The target was the ribosome maturation factor RimM from Bacteroidales.

Target sequence: MILKSSVFPIGQVNKPHGVNGEMSFSFTSDIFDREAVPYFVFEIQGILVPFFLEEYRFKGSTTGLLKLEGVTTEEQARGFYGLTIYLPKKFLEKVETAEIELDYFAGFSLVDAEKGLLGVISEVDQTTENVLFVIPTKDDELLIPAGEEYIEDIDHEKKIIYVRLPEGLLDL

Starting minibinder: RYVRRKPEFTEEEKEEHPELFEGYEKFLEIRREAAKKGESFAETLRKLSREELRELYEGFEKAADAFYERLRRRR

Predicted complex (target, then binder):
Amino acid sequence: MILKSSVFPIGQVNKPHGVNGEMSFSFTSDIFDREAVPYFVFEIQGILVPFFLEEYRFKGSTTGLLKLEGVTTEEQARGFYGLTIYLPKKFLEKVETAEIELDYFAGFSLVDAEKGLLGVISEVDQTTENVLFVIPTKDDELLIPAGEEYIEDIDHEKKIIYVRLPEGLLDL
Amino acid sequence: RYVRRKPEFTEEEKEEHPELFEGYEKFLEIRREAAKKGESFAETLRKLSREELRELYEGFEKAADAFYERLRRRR
């Protein structure tokens, strides 16, 4: 299920266009084009429903024509009239992270405000939804969440990341 | 100019990563069945159990992520 808190609005469907399910839309952001977003999300009867984009074209600076996969008739297109177009917020996060690649931090020292030096990051684990700094220890590995809320400062010249981790995270 | 975003799966992808194709096809199948009954897709989704809906959306997301990565590489 798609949560309302996980999406943001970028425009709306104006009206059907033609007989083959195409529709006109307006938008306040062109991020869907810049980031090659593969689907739009609509709130329909109280739930968020995703639809893959088949194709679109711009008509003006803030308007266009849209074809959604599986919407092939004028009657089906009428069901979208006036609906807000949403995108998943994760596409905003991809734009933000494009400025700094996370594996860039391999080789940085991680320093906690209370515990001091935790070690040197050997890799950044991105195989799960949670990004983790991996710090080798004598017997095992220390896995530190790389959440923005924990990072206080980054010294790029000295290659140090200063963090303030929640109490208990390191009580192992 | 038209921009095409239609998802496509190669025969290699279907064979090596069947979960991507199956997730996409399951999503389309449910939408087709809703249309045959004269129901909206949202009405049909509401009738699914929480577990069925979670599995459907997980399959959709896997397919969407794979397709997104391919679109990025073509730029």

Every structure and binding outcome here was predicted by modelling, not measured.

We began with glutamate in place of the binder's Lys6, which had salt-bridged to target Glu54, and isoleucine in place of Ala42, which had rested against target Ile44 and Ile47. The mutant underperformed in silico. Ile42 reached target Phe51 and Phe80, but Glu6 lost steady contact, perhaps repelled by Glu54.

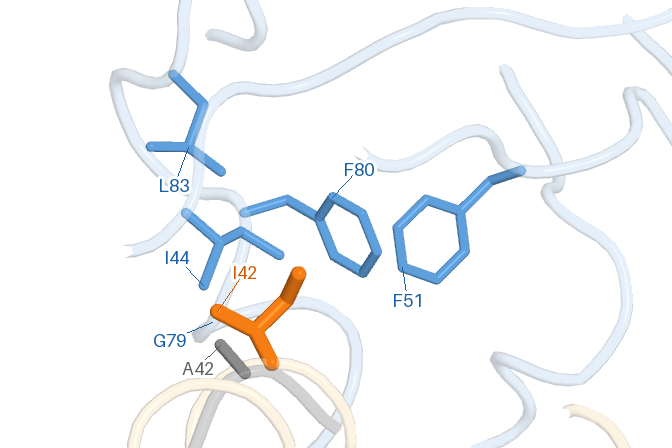
Isoleucine in place of Ala42 near target Ile44, Phe51 and Phe80, with the old binder overlaid on the new pose (old side chain gray, new orange, target blue). Only one of the repeated predictions is pictured each time, with dashes for its possible hydrogen bonds; the text goes by what most predictions agree on, which may be fewer bonds.

Next came isoleucine in place of Lys6, with leucine in place of both Glu61, which lacked a steady partner, and Phe67, which grazed target Pro38. Predicted affinity held level, so the parent sequence stayed. Ile6 lay against target Leu53 and Glu54, Leu61 against Tyr39, and Leu67 against Pro38 and Phe52. That packing may have offset the lost salt bridge.

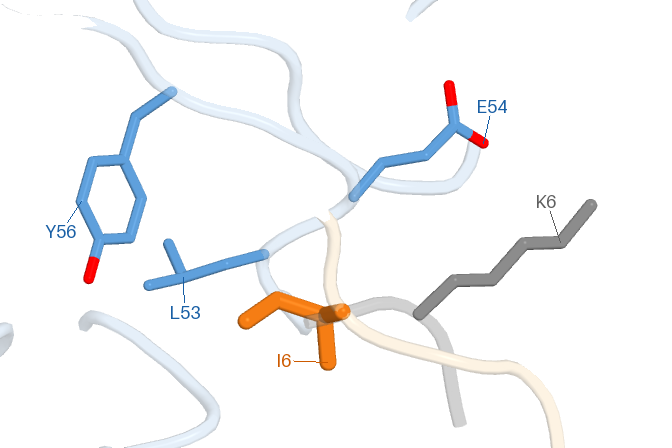
Isoleucine in place of Lys6, beside target Leu53, Glu54 and Tyr56.

Then we had glutamine in place of Arg46, which had touched target Gln45 and Ile47, and lysine in place of Ala64, which had sat against target Tyr39 and Phe52. This mutant came out far behind in the prediction, with no reliable pose. A long, charged side chain may have fitted poorly against those rings.

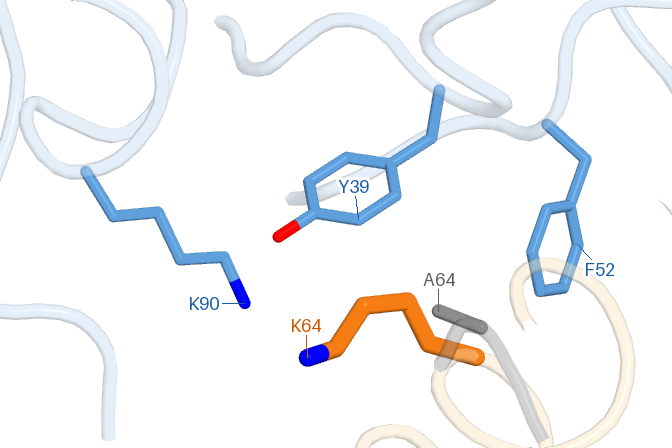
Lysine in place of Ala64, with target Tyr39, Phe52 and Lys90.

Another mutant had histidine in place of Tyr2, asparagine in place of Ala42 and valine in place of Leu45. The originals had touched, respectively, target Glu55 and Arg57, Ile44 and Ile47, and Ile47 and Val49. The predicted effect was negative. The pose was uncertain, so weaker hydrophobic packing around Ile47 was only a guess.

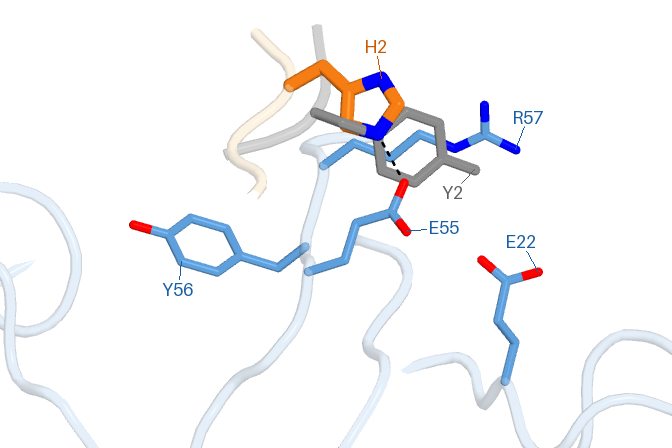
Histidine in place of Tyr2, near target Glu55, Tyr56 and Arg57.

Glutamate in place of Lys6 returned, with arginine in place of Ala64 and aspartate in place of Phe67. These sites had faced target Glu54, the Tyr39 and Phe52 rings, and Pro38. Predicted affinity decreased sharply, and no dependable pose emerged. Plausibly, the charges at 64 and 67 suited that nonpolar surface badly.

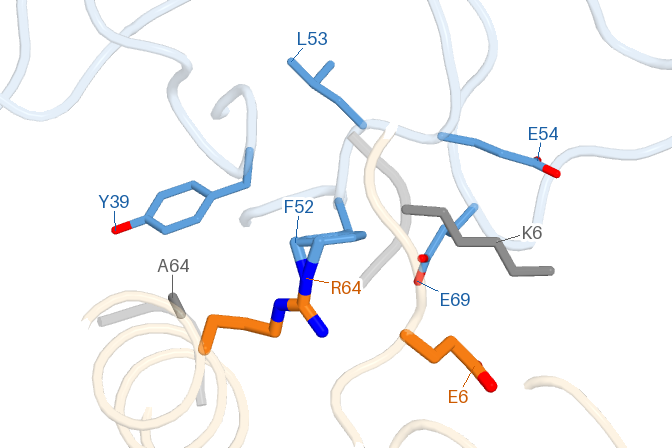
Arginine in place of Ala64 and glutamate in place of Lys6, with target Tyr39, Phe52 and Glu54.

We then saw methionine in place of both Arg5 and Ala64, and lysine in place of Tyr57. Arg5 had bonded to target Asp33, Glu54 and Tyr56, Ala64 had met Tyr39 and Phe52, and Tyr57 had covered Met1, Ile2 and Pro50. The mutant underperformed in silico. With no trustworthy pose, any of the three could have been responsible.

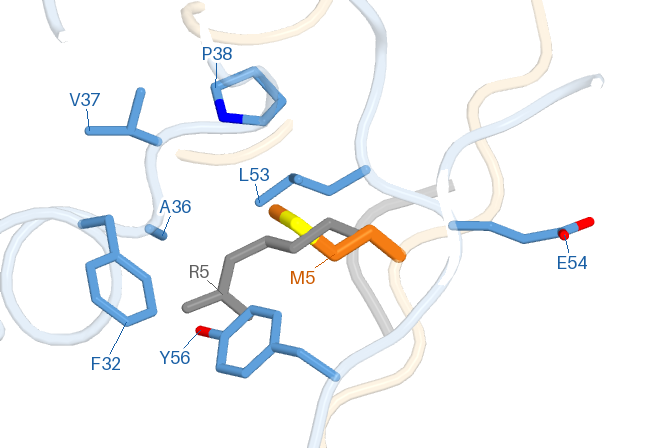
Methionine in place of Arg5, among target Ala36, Leu53, Glu54 and Tyr56.

The next combination was arginine in place of Lys6, alanine in place of Pro7 and glutamate in place of Ala64. Lys6 had paired with target Glu54, and the other two had touched Phe52. The predicted effect was strongly negative, and the pose unresolved. Every larger residue tried at 64 had accompanied a loss, whatever its charge, suggesting a lack of room.

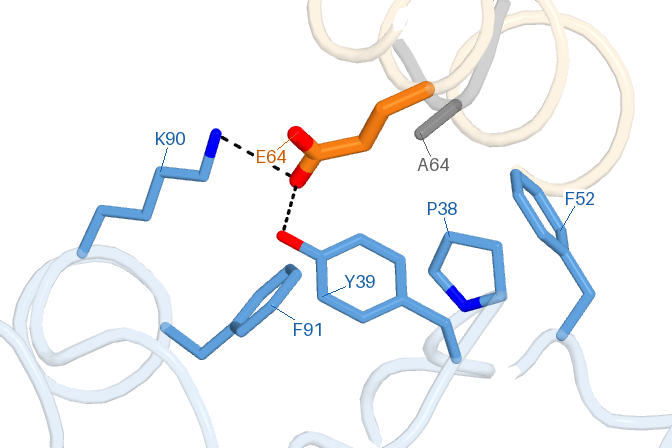
Glutamate in place of Ala64, near target Pro38, Tyr39 and Phe52.

Now consider arginine in place of both Tyr2 and Tyr24, with leucine in place of Phe67. Tyr2 had touched target Glu55 and Arg57, Tyr24 had met Phe52 and hydrogen-bonded to Glu69, and Phe67 had skimmed Pro38. This mutant outperformed in silico and became the parent sequence. Arg2 made only glancing contact, Leu67 settled on Pro38 and Phe52, and Arg24 salt-bridged to Glu69 while still touching Phe52. That charge pairing may have helped, though it was not tested alone.

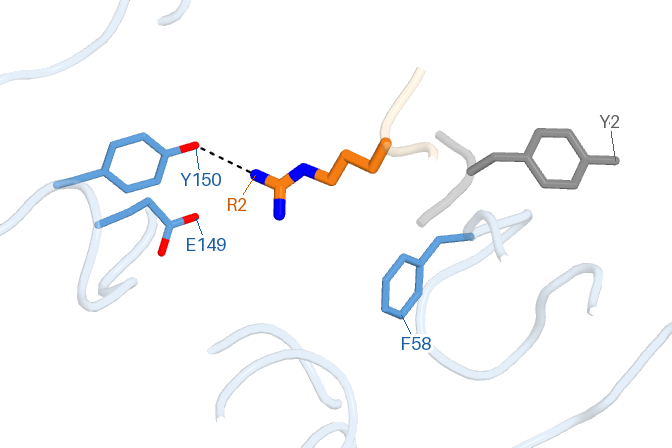
Arginine in place of Tyr2, with target Phe58, Glu149 and Tyr150, and the old binder overlaid on the new pose.

On that background came isoleucine in place of Lys6, which now contacted target Glu54 and Glu69, and alanine in place of Phe41, which had leaned on target Val49. Predicted affinity increased, and both mutations were carried forward. Ile6 packed along Leu53, Glu54 and Glu69, keeping its backbone bond to Glu54. Ala41 lost contact, but binder Leu45 met Val49. With Arg24 already pairing with Glu69, packing at position 6 may have been worth more than charge.

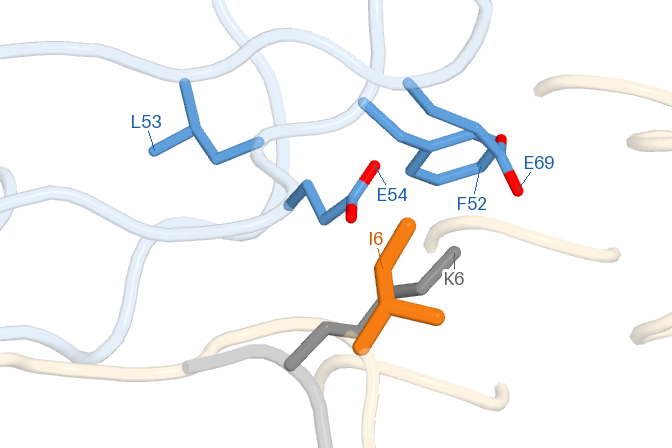
Isoleucine in place of Lys6, against target Phe52, Leu53, Glu54 and Glu69.

The following mutant carried methionine in place of Phe21, asparagine in place of Arg24 and tryptophan in place of Tyr68. Phe21 had no steady partner, Arg24 had paired with target Glu69, and Tyr68 had touched Ala36, Pro38 and Phe91. The modelled interface deteriorated. Trp68 gained a bond to the target's Glu35 backbone, but Asn24 offered Glu69 only a neutral hydrogen bond, possibly the costlier change.

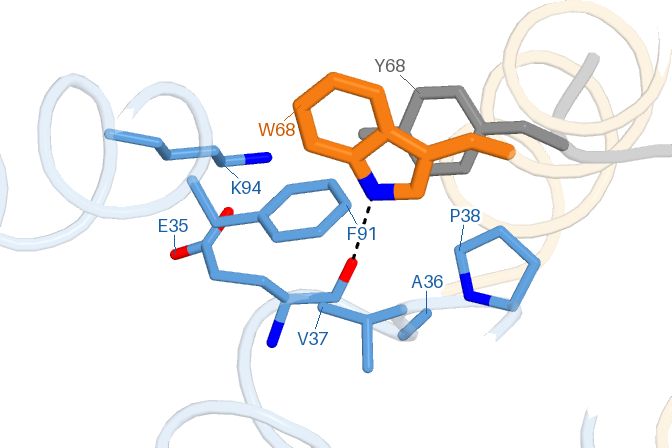
Tryptophan in place of Tyr68, near target Glu35, Pro38 and Phe91.

Then came glutamine in place of Leu28, which had rested on target Glu69, and asparagine in place of Glu43, which had brushed target Gln45. The pair came out behind in the prediction. Gln28 added a hydrogen bond to Glu69 and Asn43 still brushed Gln45, so the contacts left the loss unexplained.

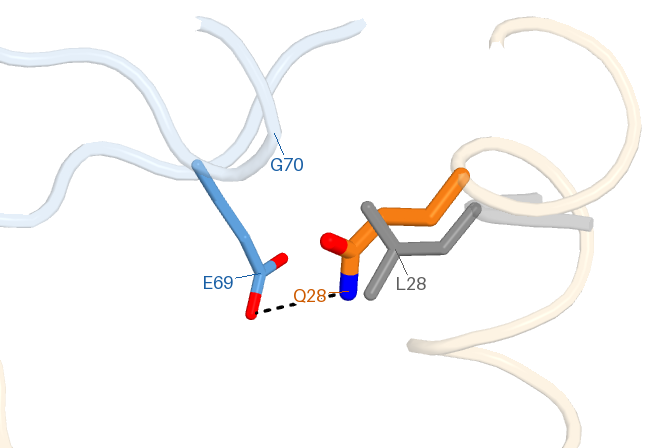
Glutamine in place of Leu28, beside target Glu69 and Gly70.

Tryptophan in place of Tyr68 reappeared, with glutamine in place of Arg31 and glycine in place of Ala64. Tyr68 had covered target Ala36, Pro38 and Phe91, Arg31 had touched Phe51 and the Glu69 backbone, and Ala64 had met Tyr39 and Phe52. The modelled interface improved, giving a new parent sequence. Gln31 kept Phe51, Gly64 made only faint contacts, and Trp68 bonded to the Glu35 backbone while covering Pro38 and Phe91. Glycine may have let the helix settle with its larger ring, but no mutation could be credited alone.

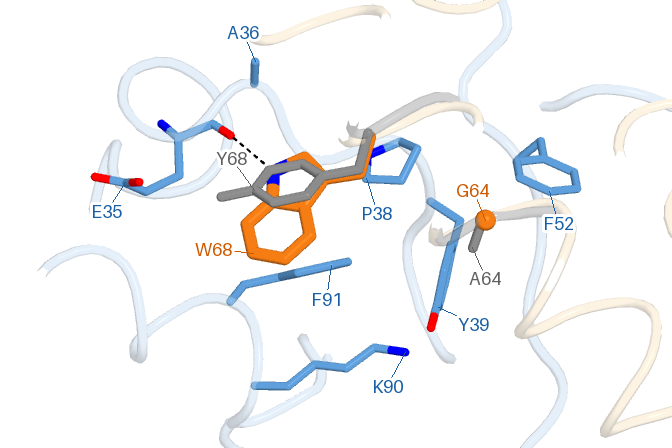
Tryptophan in place of Tyr68 and glycine in place of Ala64, near target Pro38, Tyr39, Phe52 and Phe91, with the old binder overlaid on the new pose.

Next were asparagine in place of Arg24, glutamate in place of Asp65 and isoleucine in place of Ala66. Arg24 had paired with target Glu69, Asp65 with target Lys90, and Ala66 had no steady partner. Predicted affinity decreased. Glu65 preserved its salt bridge and Ile66 stayed out of contact, while Asn24 lost Glu69, the likeliest cause.

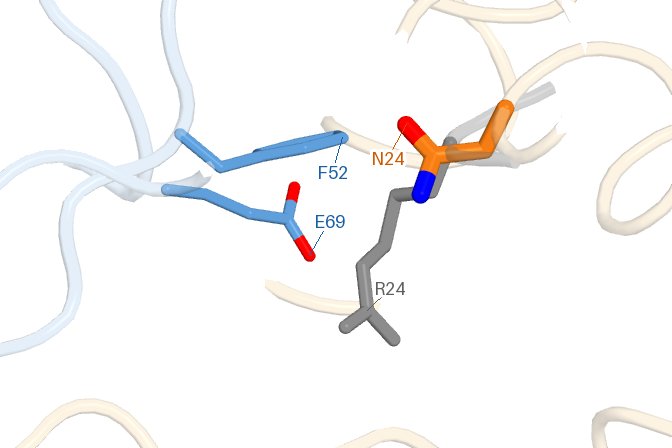
Asparagine in place of Arg24, with target Phe52 and Glu69.

We moved to histidine in place of Arg1 and isoleucine in place of Arg24, where the arginines had salt-bridged to target Asp33 and Glu69. The mutant underperformed in silico. His1 only grazed target Tyr56 and Arg57, and Ile24 kept just Phe52, so the lost charge pairs probably mattered.

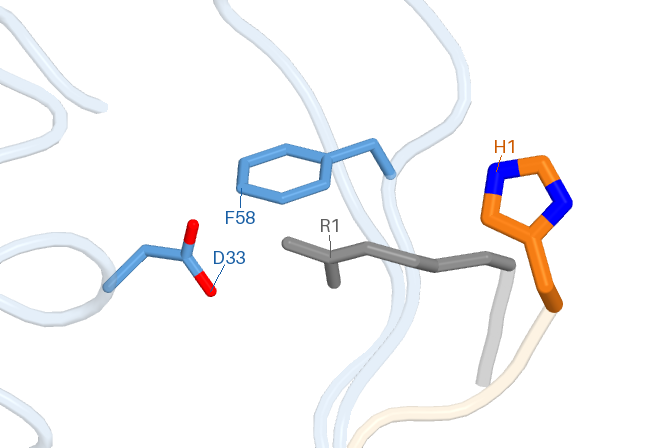
Histidine in place of Arg1, with target Asp33 and Phe58.

Another pairing put leucine in place of Glu61, by now salt-bridged to target Lys90, and isoleucine in place of the noncontacting Ala66. The predicted effect was negative. Leu61 only skimmed target Ile2, Tyr39 and Lys90, apparently a poor exchange for the bridge. Ile66 again found no partner, but having featured in two losses, it could not be cleared.

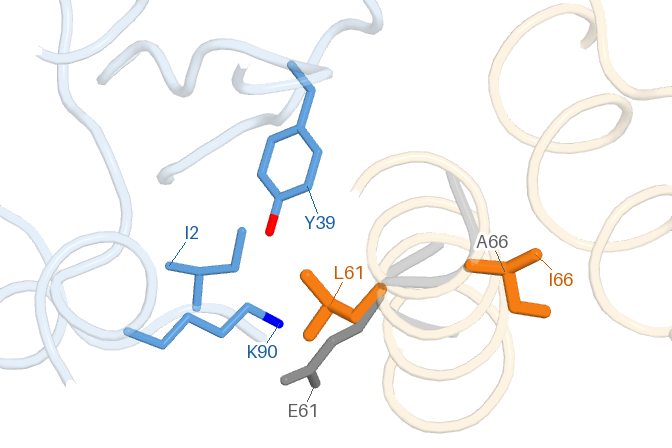
Leucine in place of Glu61 and isoleucine in place of Ala66, with target Ile2, Tyr39 and Lys90.

Then we had leucine in place of Arg5, glycine in place of Ala35 and histidine in place of Ala42. Arg5 had bonded to target Asp33, Val37, Glu54 and Tyr56, Ala35 had grazed Gln76, and Ala42 had touched Ile44 and Ile47. The modelled interface deteriorated markedly. Gly35 lost contact, and His42 traded Ile47 for Gln45. Leu5 kept its backbone bond and some packing but none of arginine's side-chain bonds, probably a substantial loss.

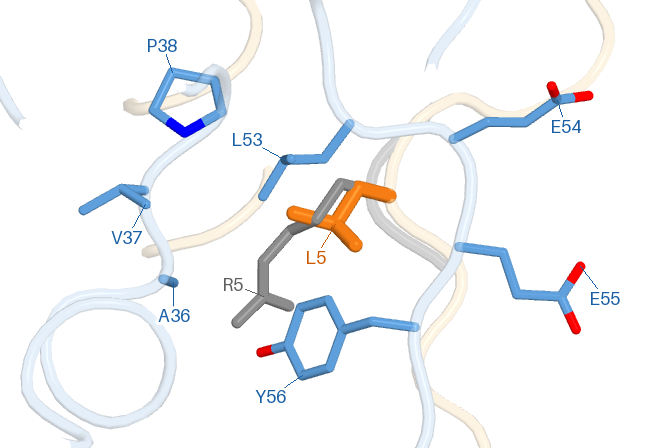
Leucine in place of Arg5, near target Val37, Leu53, Glu54 and Tyr56.

Asparagine in place of Arg24, the partner of target Glu69, came up again with methionine in place of Ala35, at the edge of target Gln76. This mutant came out far behind in the prediction. Met35 packed against Gln76, but Asn24 managed only a hydrogen bond to Glu69, and binder Arg5 lost target Asp33. The missing salt bridges may have outweighed the added packing.

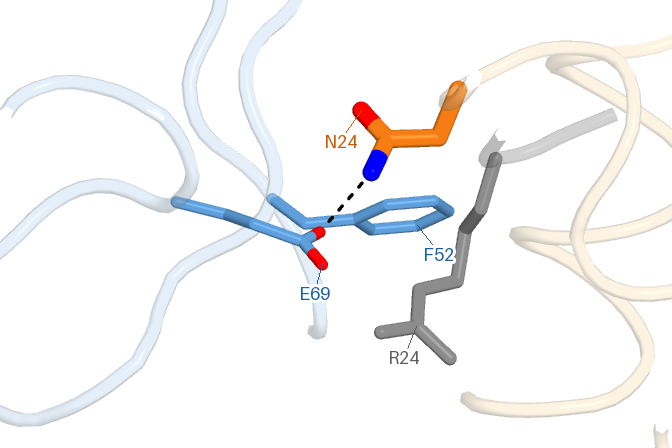
Asparagine in place of Arg24, beside target Phe52 and Glu69.

We also had phenylalanine in place of Arg4, leucine in place of Arg24 and lysine in place of the binder's own Glu55. The arginines had paired with target Glu55 and Glu69, while the glutamate had no steady partner. Predicted affinity decreased steeply. Phe4 packed against and backbone-bonded to target Tyr56, Leu24 kept only Phe52, and Lys55 found no partner. Hydrophobic contact again seemed a poor substitute for these salt bridges.

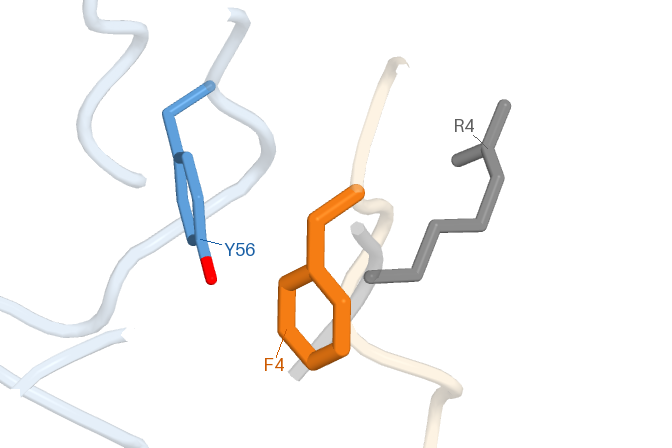
Phenylalanine in place of Arg4, beside target Tyr56, with the old binder overlaid on the new pose.

The best design overall therefore carried Arg2, Ile6, Arg24, Gln31, Ala41, Gly64, Leu67 and Trp68. It far outperformed the starting binder in silico, with a confidently modelled interface.

Final sequence: RRVRRIPEFTEEEKEEHPELFEGREKFLEIQREAAKKGESAAETLRKLSREELRELYEGFEKAGDALWERLRRRR

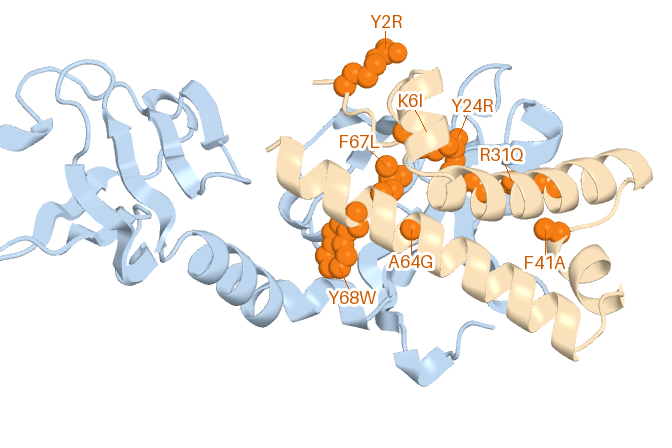
The final complex, with the target pale blue, the binder pale orange and side chains that differ from the start as orange spheres.

So what did this target want? Although mutations always came in groups, the predictions favored an arginine-rich binder N-terminus along the target's Glu54 to Tyr56 strand, with Arg5 reaching Asp33 and isoleucine packing at position 6. They favored arginine at binder position 24, spanning target Phe52 and Glu69, and acidic residues at 61 and 65 facing target Lys90.

For hydrophobic packing, the preferred models placed binder Tyr57, Phe60, Leu67 and Trp68 across target Pro50, Tyr39, Phe52, Pro38 and Phe91, and binder Ala42 and Leu45 against target Ile44, Ile47 and Val49. The predictions argued against anything larger than alanine at binder positions 42 and 64, glutamate at 6, and giving up the arginines at 5 or 24.